# Side-chain replacements in a minibinder for a Rhodotorula protein

The target is a C-CAP/cofactor C-like domain-containing protein from Rhodotorula.

Target sequence: MEEAPLVFVERWTAELRSLQQAVDGKTLDEKHIADKAATLRQELTARAGDIPASELARCERELKALQDTAAATRTAAAPKSKFSFKRSTPAASEAFSALYLSDLSDCVVLLPPLAQGSALLHNLQRCVLLLGAHQFRMHDSRDCLVALEASSNPIIERCRALVFAPYPRSLALPASDRRPLPPVQDFDDPFADPALHPPKHWRAASGEEEARLETAVRDVGGVGVQQEGPASWAEGLRALLPPA

Starting binder: MDRAVAVAELRAVFPDSRTVELDDDDTVLELPVYTDGNSRRMAIKVAIDDDGRIEITLSFRQRGKESVIRIILSDREERERFIRFFAFVRPRR

Here is the predicted structure of the unmutated complex.
């Protein structure tokens, strides 16, 4: 028999508070902080189904607060030995590249696809996102258009009103076998059968929307890193979103 | 490819960048980026480690939260693609 739910919550909370003290006192390096935080998240996720909802919500808030504090400390403090996307790194080649997007509203994000690696998107609203990775996960997001290249089934959870399109051909590297976007897996619609009804929280872009996407990005070629201000391609992409 | 070459490539794309060296393992480039109309600032930080991995972090505040795009590139070919092509537009408000 596993630990009782409230005993687990008490132990987990004590470990979080200990980690918070180490963050505040700078007694652990960022790798150890990230490893411990990942362990706490994994444990919380594994027990989420059998702890009280109010305790789960508290634990999630406190873990997020710790992670935000650690990120803010990195941003404010200039000296550090390493940026902490290091996770006890063995010499594995296949998971080195990654994309993380969090807390974006009304943005256009245009990135080259990663051939290997993963993308994790969290808390996005009314964004147009052009990106790709081997694995794709999107959480807590709504009203976005995602022009995606992915090798595995894209995974969404707590999302709604998403539109998925293929990554534009005009931005893709020279031709190879093109594969259709794998089926989207929606953890809030796990028994969905497209033969019976359209998906509840996402849809595929229409051919017209794909054509407009291609037109909007044709002028992007040769654009350098990060542009500020109005660009005609960005306005064309924003126009693909539903009116607010 | 070593860190010095990666830094030089990124400086060619970001001519206004400043190097903030944290230690021998990382090189950090920091770019002052403006958002007009909202008086918000976007920080672009690039960390480059001894293995030539690049972490690009774009951050700015939006609706009381910190908006973050983090890109980690471990492949030399991917790094070249990103140096040639990387675009982001945020609201002008």
């Amino acid at each position: 028999m596993e630990e009782a739910p409230l005993v687990f919550v008490e132990r987990w909370t004590a470990e979080l508070r200990s980690l918070q003290q180490a963050v505040d006192g700078k007694t652990l390096d960022e790798k150890h902080i990230a490893d411990k935080a990942a362990t706490l998240r994994q444990e919380l996720t594994a027990r989420a189904g059998d702890i009280p909802a109010s305790e789960l919500a508290r634990c999630e808030r406190e873990l997020k607060a710790l992670q935000d504090t650690a990120a803010a400390t990195r941003t404010a403090a200039a000296p550090k030995s390493k940026f902490s996307f290091k996770r006890s790194t063995p010499a594995a080649s296949e998971a080195f590249s990654a994309l993380y997007l969090s807390d974006l509203s009304d943005c256009v994000v245009l990135l080259p696809p990663l051939a290997q690696g993963s993308a994790l998107l969290h808390n996005l609203q009314r964004c147009v996102l052009l990106l790709g990775a081997h694995q794709f996960r999107m959480h807590d997001s709504r009203d976005c258009l995602v022009a995606l290249e992915a090798s595995s089934n894209p995974i969404i959870e707590r999302c709604r009103a998403l539109v998925f399109a293929p990554y534009p051909r005009s931005l893709a590297l020279p031709a190879s076998d093109r594969r259709p976007l794998p089926p989207v897996q929606d953890f809030d619609d796990p028994f969905a059968d497209p033969a019976l009804h359209p998906p509840k929280h996402w849809r595929a872009a229409s051919g017209e929307e794909e054509a407009r996407l291609e037109t909007a990005v044709r002028d992007v070629g040769g654009v350098g890193v990060q542009q500020e201000g109005p660009a005609s391609w960005a306005e064309g992409l924003r126009a693909l979103l539903p009116p607010a | 490819m070593d860190r010095a070459v990666a830094v030089a490539e990124l400086r060619a794309v970001f001519p206004d960048s400043r190097t903030v060296e944290l230690d021998d393992d990382d090189t950090v480039l920091e770019l002052p980026v403006y958002t007009d109309g909202n008086s918000r600032r976007m920080a672009i930080k690039v960390a480059i480690d001894d293995d030539g991995r690049i972490e690009i972090t774009l951050s700015f505040r939006q609706r009381g939260k910190e908006s973050v795009i983090r890109i980690i590139l471990s492949d030399r070919e991917e790094r070249e693609r990103f140096i040639r092509f990387f675009a982001f537009v945020r609201p002008r408000r």

All structures and changes in binding described here are computed predictions, not measurements.

## Isoleucine 69 to glutamate

Q: How would binding shift if the binder took on this replacement?

A: It would probably weaken greatly. The binder's Ile69, in strand 5, rests against target Leu101, Leu104 and Val109. The variant cannot be placed reliably, plausibly because burying a charge in this hydrophobic patch is costly. The starting binder remains the parent sequence, the best so far.

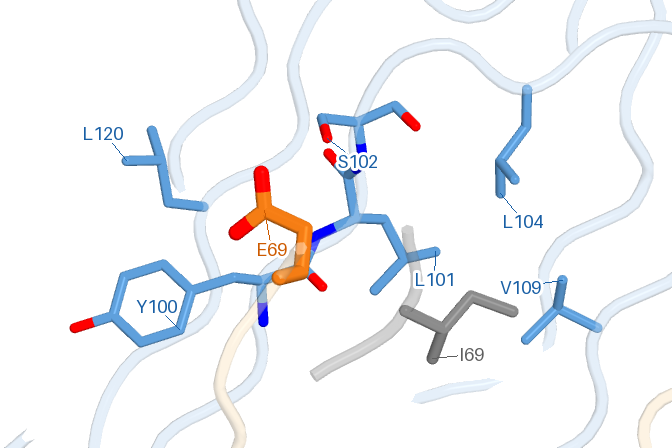
Isoleucine 69 to glutamate on the parent's pose, with the old side chain gray, the new one orange and target residues, including Leu101, Leu104 and Val109, blue. Only one of the repeated predictions is pictured each time, with dashes for its possible hydrogen bonds; the text goes by what most predictions agree on, which may be fewer bonds.

## Lysine 65 to arginine, leucine 73 to glutamate, phenylalanine 86 to alanine

Q: Which bin fits this variant: stronger binder, weaker binder or no change?

A: Weaker binder, by prediction. In helix 2, the binder's Phe86 touches target Leu111 and Val225 and shares a backbone hydrogen bond with Gln226; alanine keeps none of this. Binder positions 65 and 73 only graze the target either way. Lost aromatic packing may be responsible, but is not tested alone.

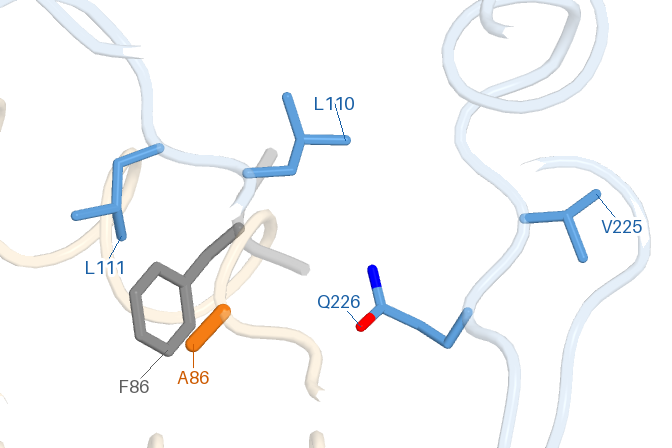
Phenylalanine 86 to alanine, near target Leu111, Val225 and Gln226.

## Leucine 22 to methionine, isoleucine 72 to proline, phenylalanine 85 to methionine

Q: Is this combination beneficial, detrimental or neutral?

A: Highly detrimental in the model, leaving no dependable complex. The binder's Ile72 pairs its backbone with target Ala98, and proline, lacking an amide hydrogen, could disrupt that strand. Binder Phe85 meets target Leu110, Pro112, Leu171 and Val220, so its replacement may also matter. Binder Leu22 has no lasting contact.

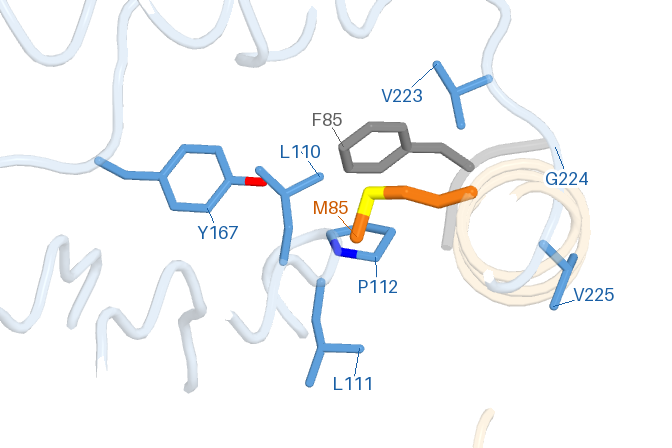
Phenylalanine 85 to methionine on the parent's pose, near target Leu110 and Pro112.

## Phenylalanine 14 to methionine

Q: Is binding increased, decreased or unchanged?

A: Predicted binding is essentially unchanged, and the parent sequence stays. This binder loop position loses its contact with target Val225 as the binder resettles, suggesting that the contact is dispensable.

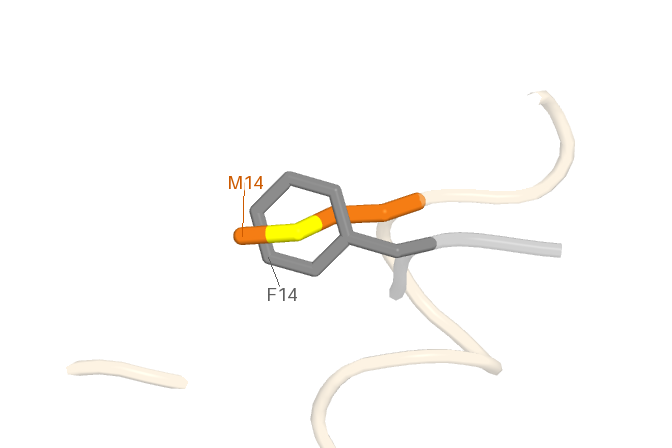
Phenylalanine 14 to methionine, with no target residue nearby.

## Valine 28 to tyrosine

Q: Does this replacement weaken or strengthen binding?

A: Neither; computed binding is about steady, and tyrosine is not kept. Although the binder moves, neither side chain at this strand 2 position engages the target.

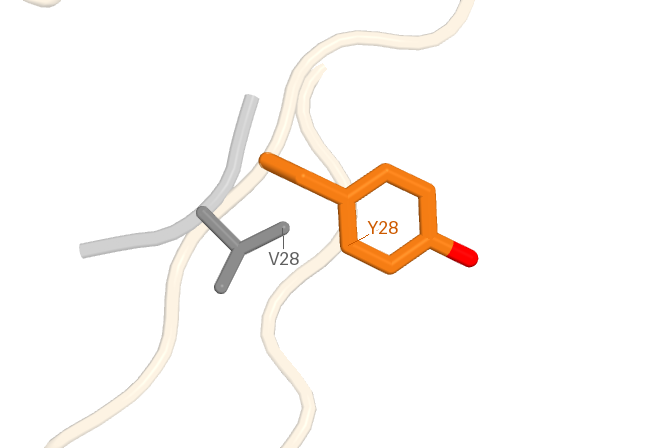
Valine 28 to tyrosine, with no target residue close enough to show.

## Aspartate 25 to glutamate, arginine 70 to histidine, glutamate 78 to lysine

Q: My budget covers only variants expected to improve binding. Does this one qualify?

A: It doesn't; predicted binding plunges, with no reliable placement. In the parent, Arg70 pairs with and lies against target Tyr100, while binder Glu78 hydrogen-bonds to target Ser97 and the Ala115 backbone. Disturbing either site could explain the drop; binder Asp25 makes no stable contact.

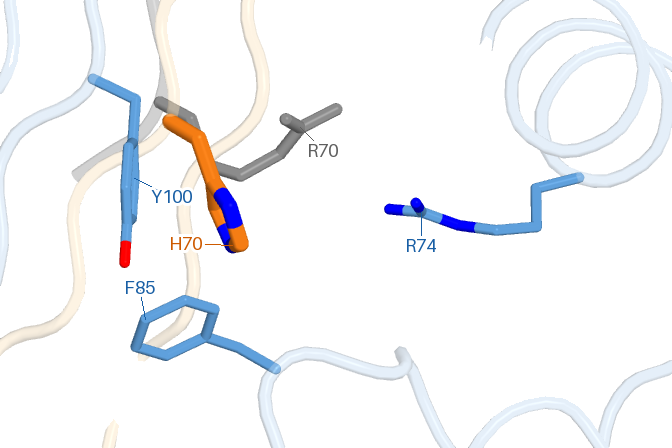
Arginine 70 to histidine on the parent's pose, near target Arg74, Phe85 and Tyr100.

## Aspartate 26 to glutamate, serine 67 to glutamine, arginine 81 to phenylalanine

Q: How would binding shift with these replacements?

A: It would likely weaken sharply. Binder Ser67 hydrogen-bonds to the target's Asp103 backbone, binder Arg81 touches target Leu173, and binder Asp26 has no partner. Glutamine may be too long for serine's bond, but without a trustworthy model of the variant the cause stays open.

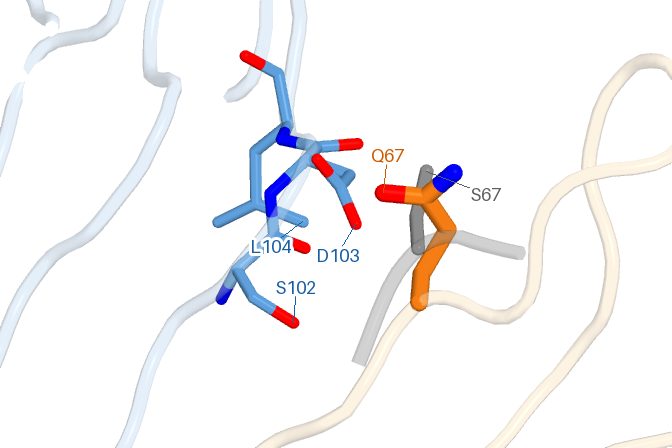
Serine 67 to glutamine on the parent's pose, near target Ser102, Asp103 and Leu104.

## Valine 89 to tryptophan

Q: Does this variant sort as stronger binder, weaker binder or no change?

A: Stronger binder, as modelled, and it becomes the parent sequence. In helix 2, tryptophan keeps valine's backbone bond to target Val108 and its contacts with Trp233 and Ala234. It adds packing against target Val108, Gly229 and Arg238, plus a hydrogen bond to the Gly229 backbone. The broad indole ring probably fills space that valine leaves empty.

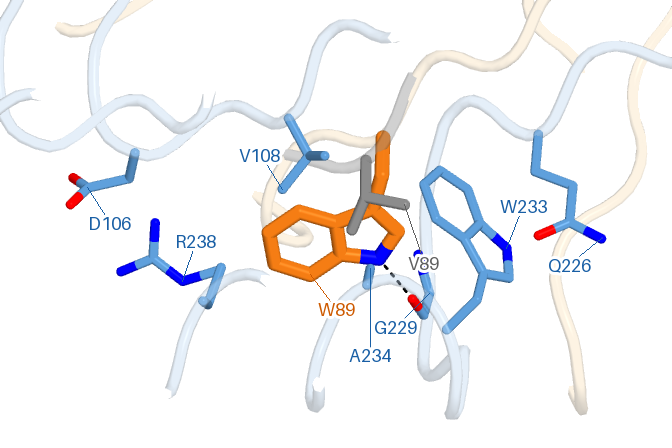
Valine 89 to tryptophan, among target Val108, Gly229, Trp233 and Arg238.

## Tyrosine 34 to tryptophan, lysine 65 to arginine, valine 68 to threonine

Q: Which label applies: beneficial, detrimental or neutral?

A: Beneficial, by prediction, and all three join Trp89 in the parent sequence. Their own contacts do not explain why: position 34 stays off the target, 65 remains marginal, and 68 keeps its backbone bond to target Ser102.

The binder does reposition, and its Arg53 gains a hydrogen bond to the target's Phe96 backbone. Binder Phe88 now lies against target Leu110, Val220 and Trp233, and binder Trp89 against target Leu111.

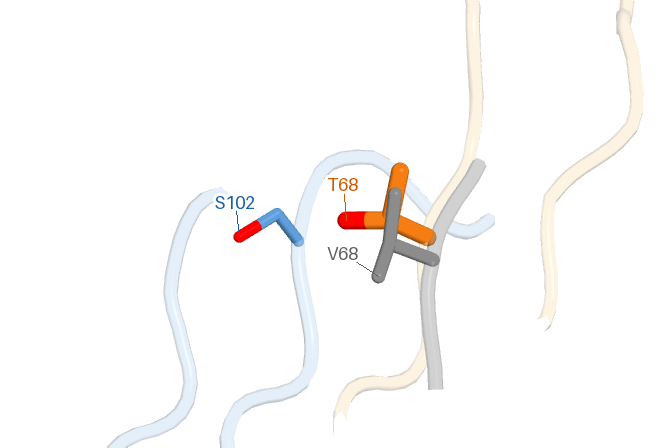
Valine 68 to threonine, beside target Ser102.

## Valine 33 to tyrosine, arginine 70 to lysine, alanine 87 to arginine

Q: Do these replacements leave binding increased, decreased or unchanged?

A: Decreased, in the prediction. Binder Tyr33 only skims the target, and Lys70 preserves the contacts with target Tyr100. Position 87, previously free, reaches target Leu110, Gly222 and Trp233. However, binder Ile69 loses target Val109 and binder Phe85 loses target Leu110, which may outweigh the gains.

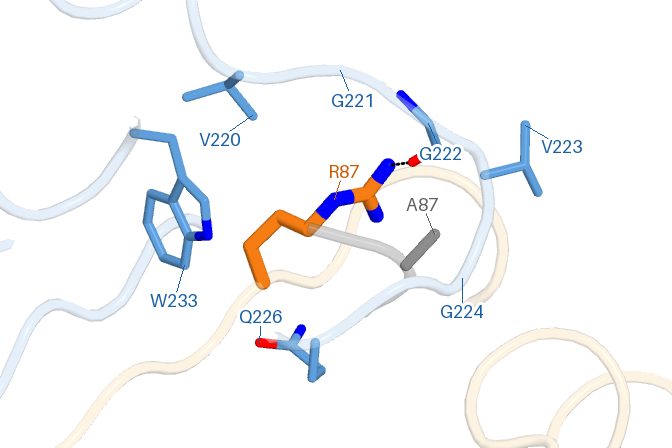
Alanine 87 to arginine, near target Val220, Gly222 and Trp233.

## Alanine 87 to arginine alone

Q: By itself, does this replacement weaken or strengthen binding?

A: It weakens predicted binding severely. Neither side chain holds the target here, but the binder shifts, parting its Arg53 from target Phe96 and its Ile69 from target Val109. A bulky, charged residue may unsettle the seating of helix 2, an effect the previous variant's other replacements seem to soften.

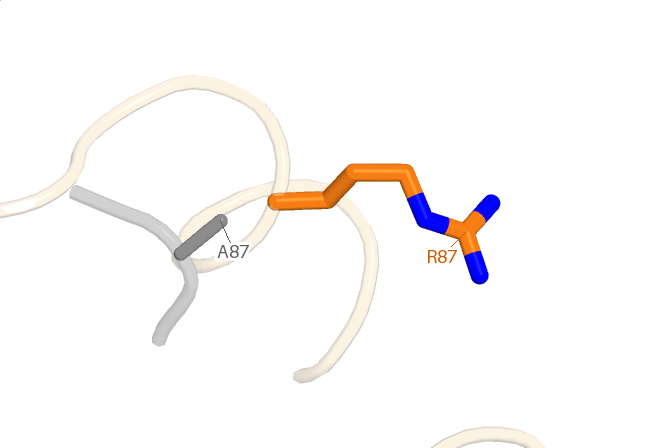
Alanine 87 to arginine, with no target residue in range.

## Glutamate 66 to tyrosine

Q: If only predicted improvements fit my budget, does this variant qualify?

A: It doesn't; modelled binding goes down. In strand 5, glutamate just brushes target Ser102 and Asp103, whereas tyrosine meets target Ala46 and Arg47. The accompanying movement separates binder Phe85 from target Leu111 and binder Phe88 from target Leu110, apparently a poor trade.

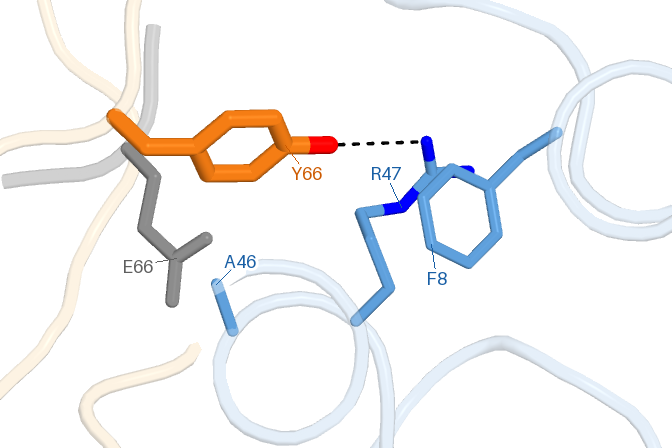
Glutamate 66 to tyrosine, near target Phe8, Ala46 and Arg47.

## Threonine 68 to histidine, phenylalanine 86 to tryptophan, phenylalanine 88 to valine

Q: How would binding respond to this combination?

A: It would probably weaken. Histidine retains the backbone bond to target Ser102, and tryptophan gains backbone bonds to target Gly224 and Val225. Valine, however, makes only glancing contacts, whereas phenylalanine covers target Leu110, Val220 and Trp233. That lost surface is a plausible, unisolated cause.

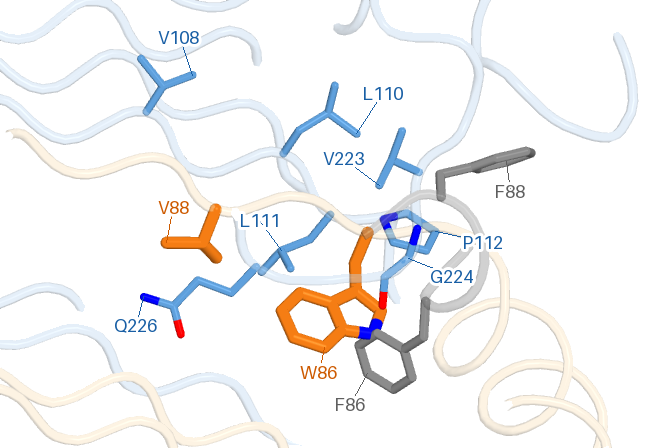
Phenylalanine 88 to valine and phenylalanine 86 to tryptophan, near target Val108, Leu110 and Gly224.

## Proline 91 to phenylalanine

Q: Where does this variant belong: stronger binder, weaker binder or no change?

A: Weaker binder, as computed. Unlike proline, phenylalanine in this terminal loop reaches target Asp106, Val108 and Arg238. Meanwhile, binder Phe88 loses target Leu110, Val220 and its hydrogen bond to Trp233. The new attachment may pull helix 2 from a better position.

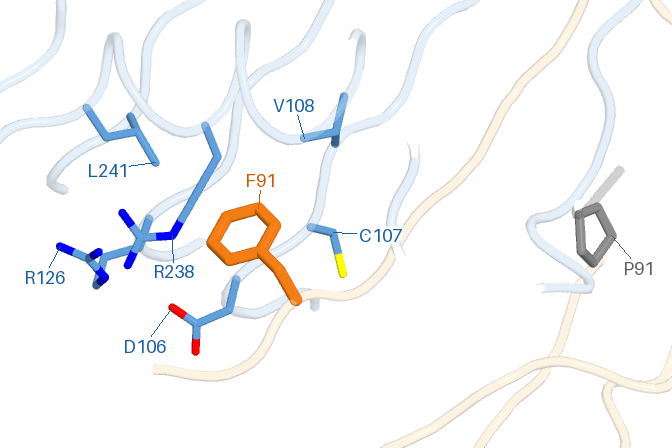
Proline 91 to phenylalanine, near target Asp106, Val108 and Arg238.

## Phenylalanine 86 to leucine

Q: Is this replacement beneficial, detrimental or neutral?

A: Detrimental, the model suggests. Phenylalanine's light touch on target Leu111 disappears, and binder Phe88 lets go of target Trp233. The ring at 86 may help position its neighbours, though size alone seems insufficient, since the tryptophan-containing variant also falls short.

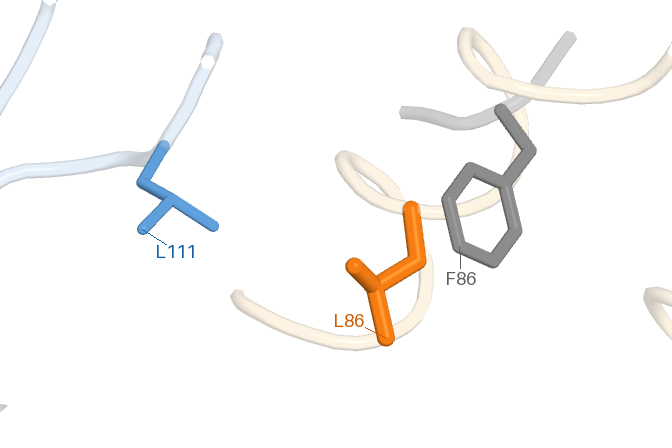
Phenylalanine 86 to leucine, beside target Leu111.

## Glutamate 78 to lysine

Q: Would you classify binding as increased, decreased or unchanged?

A: Greatly decreased, by prediction. From helix 2, glutamate hydrogen-bonds to target Ser97 and the Ala115 backbone while resting against Leu114. Lysine's charged tip cannot accept hydrogen bonds, and the residue turns to target Gln116 instead. This replacement could also account for the decline of the earlier variant containing it.

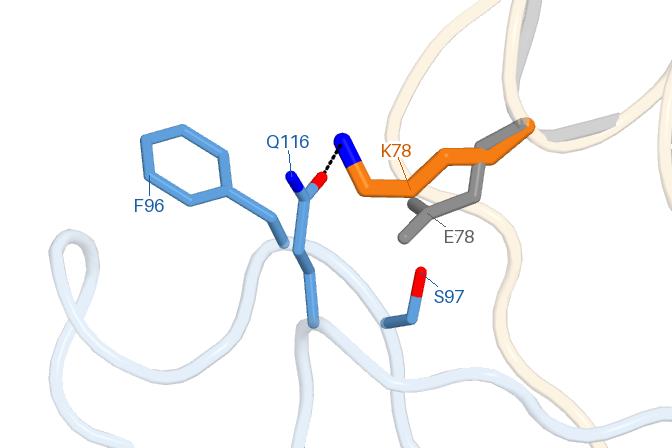
Glutamate 78 to lysine, near target Phe96, Ser97 and Gln116.

## Glutamate 78 to alanine

Q: Does alanine here weaken or strengthen binding?

A: It weakens computed binding drastically. Alanine scarcely reaches target Ser97 and loses target Leu114 and Ala115. Because it adds neither bulk nor positive charge, the problem it shares with lysine is probably the loss of glutamate's interactions.

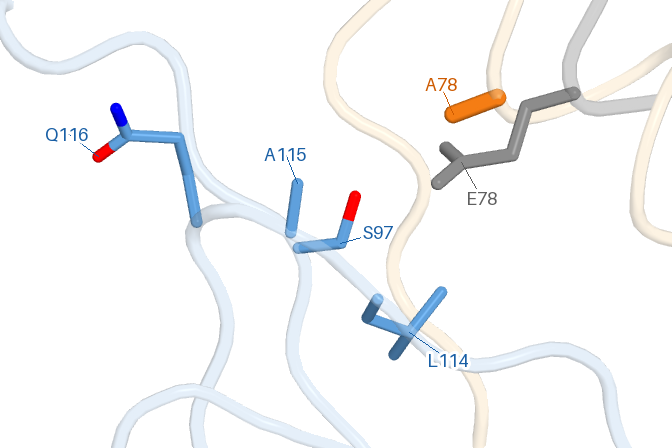
Glutamate 78 to alanine, near target Ser97, Leu114 and Ala115.

## Glutamine 62 to alanine, tryptophan 89 to valine, arginine 92 to alanine

Q: I can fund only variants expected to bind better. Does this one qualify?

A: It doesn't; predicted binding falls. The alanines lose the hydrogen bonds from binder Gln62 to target Ser105 and from binder Arg92 to target Gly229. Position 89 trades target Leu111 and a bond to the Leu110 backbone for packing against Leu110, Val220 and Trp233. The lost bonds may matter, but their effects cannot be separated.

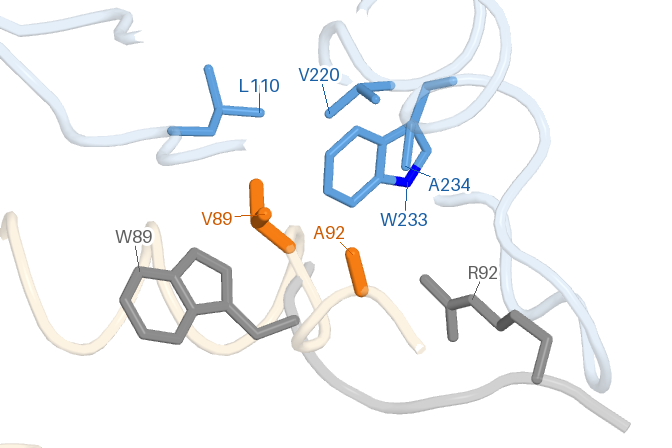
Tryptophan 89 to valine and arginine 92 to alanine, near target Leu110, Val220 and Trp233.

## What this target wants from a binder

The best design carries tyrosine 34 to tryptophan, lysine 65 to arginine, valine 68 to threonine and valine 89 to tryptophan. It is predicted to bind far better than the start, through a confidently modelled interface.

Final sequence: MDRAVAVAELRAVFPDSRTVELDDDDTVLELPVWTDGNSRRMAIKVAIDDDGRIEITLSFRQRGRESTIRIILSDREERERFIRFFAFWRPRR

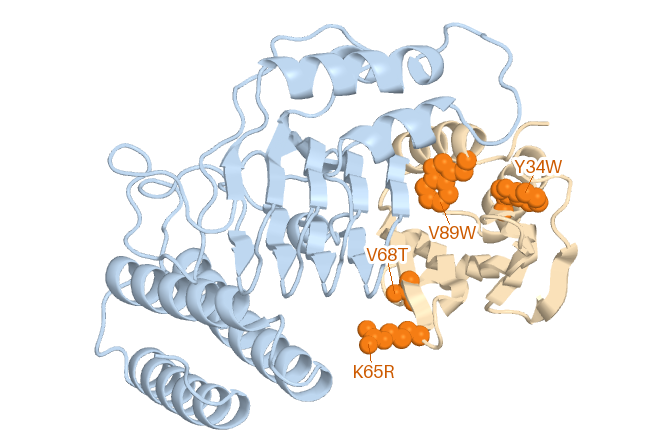
The final complex, with the target pale blue, the binder pale orange and side chains that differ from the start as orange spheres.

The predictions favor a binder strand whose positions 68, 70 and 72 pair through their backbones with target Ser102, Tyr100 and Ala98. Hydrophobic Ile69 on that strand faces target Leu101, Leu104 and Val109. They also favor glutamate at binder position 78, hydrogen-bonded to target Ser97 and Ala115.

Along helix 2, the favored side chains are aromatic. Binder Phe82, Phe85, Phe88 and Trp89 together cover target Leu110, Leu111, Pro112, Leu114, Val220 and Trp233, with binder Phe86 apparently in support. Of the retained replacements, only Trp89 shows a predicted gain in a variant of its own.

The predictions argue against glutamate at binder position 69, lysine or alanine at 78, smaller residues at 86, arginine at 87 and, less certainly, proline in the pairing strand. Aromatics at 66 or 91 also fare poorly, so a new contact should be weighed against those it displaces.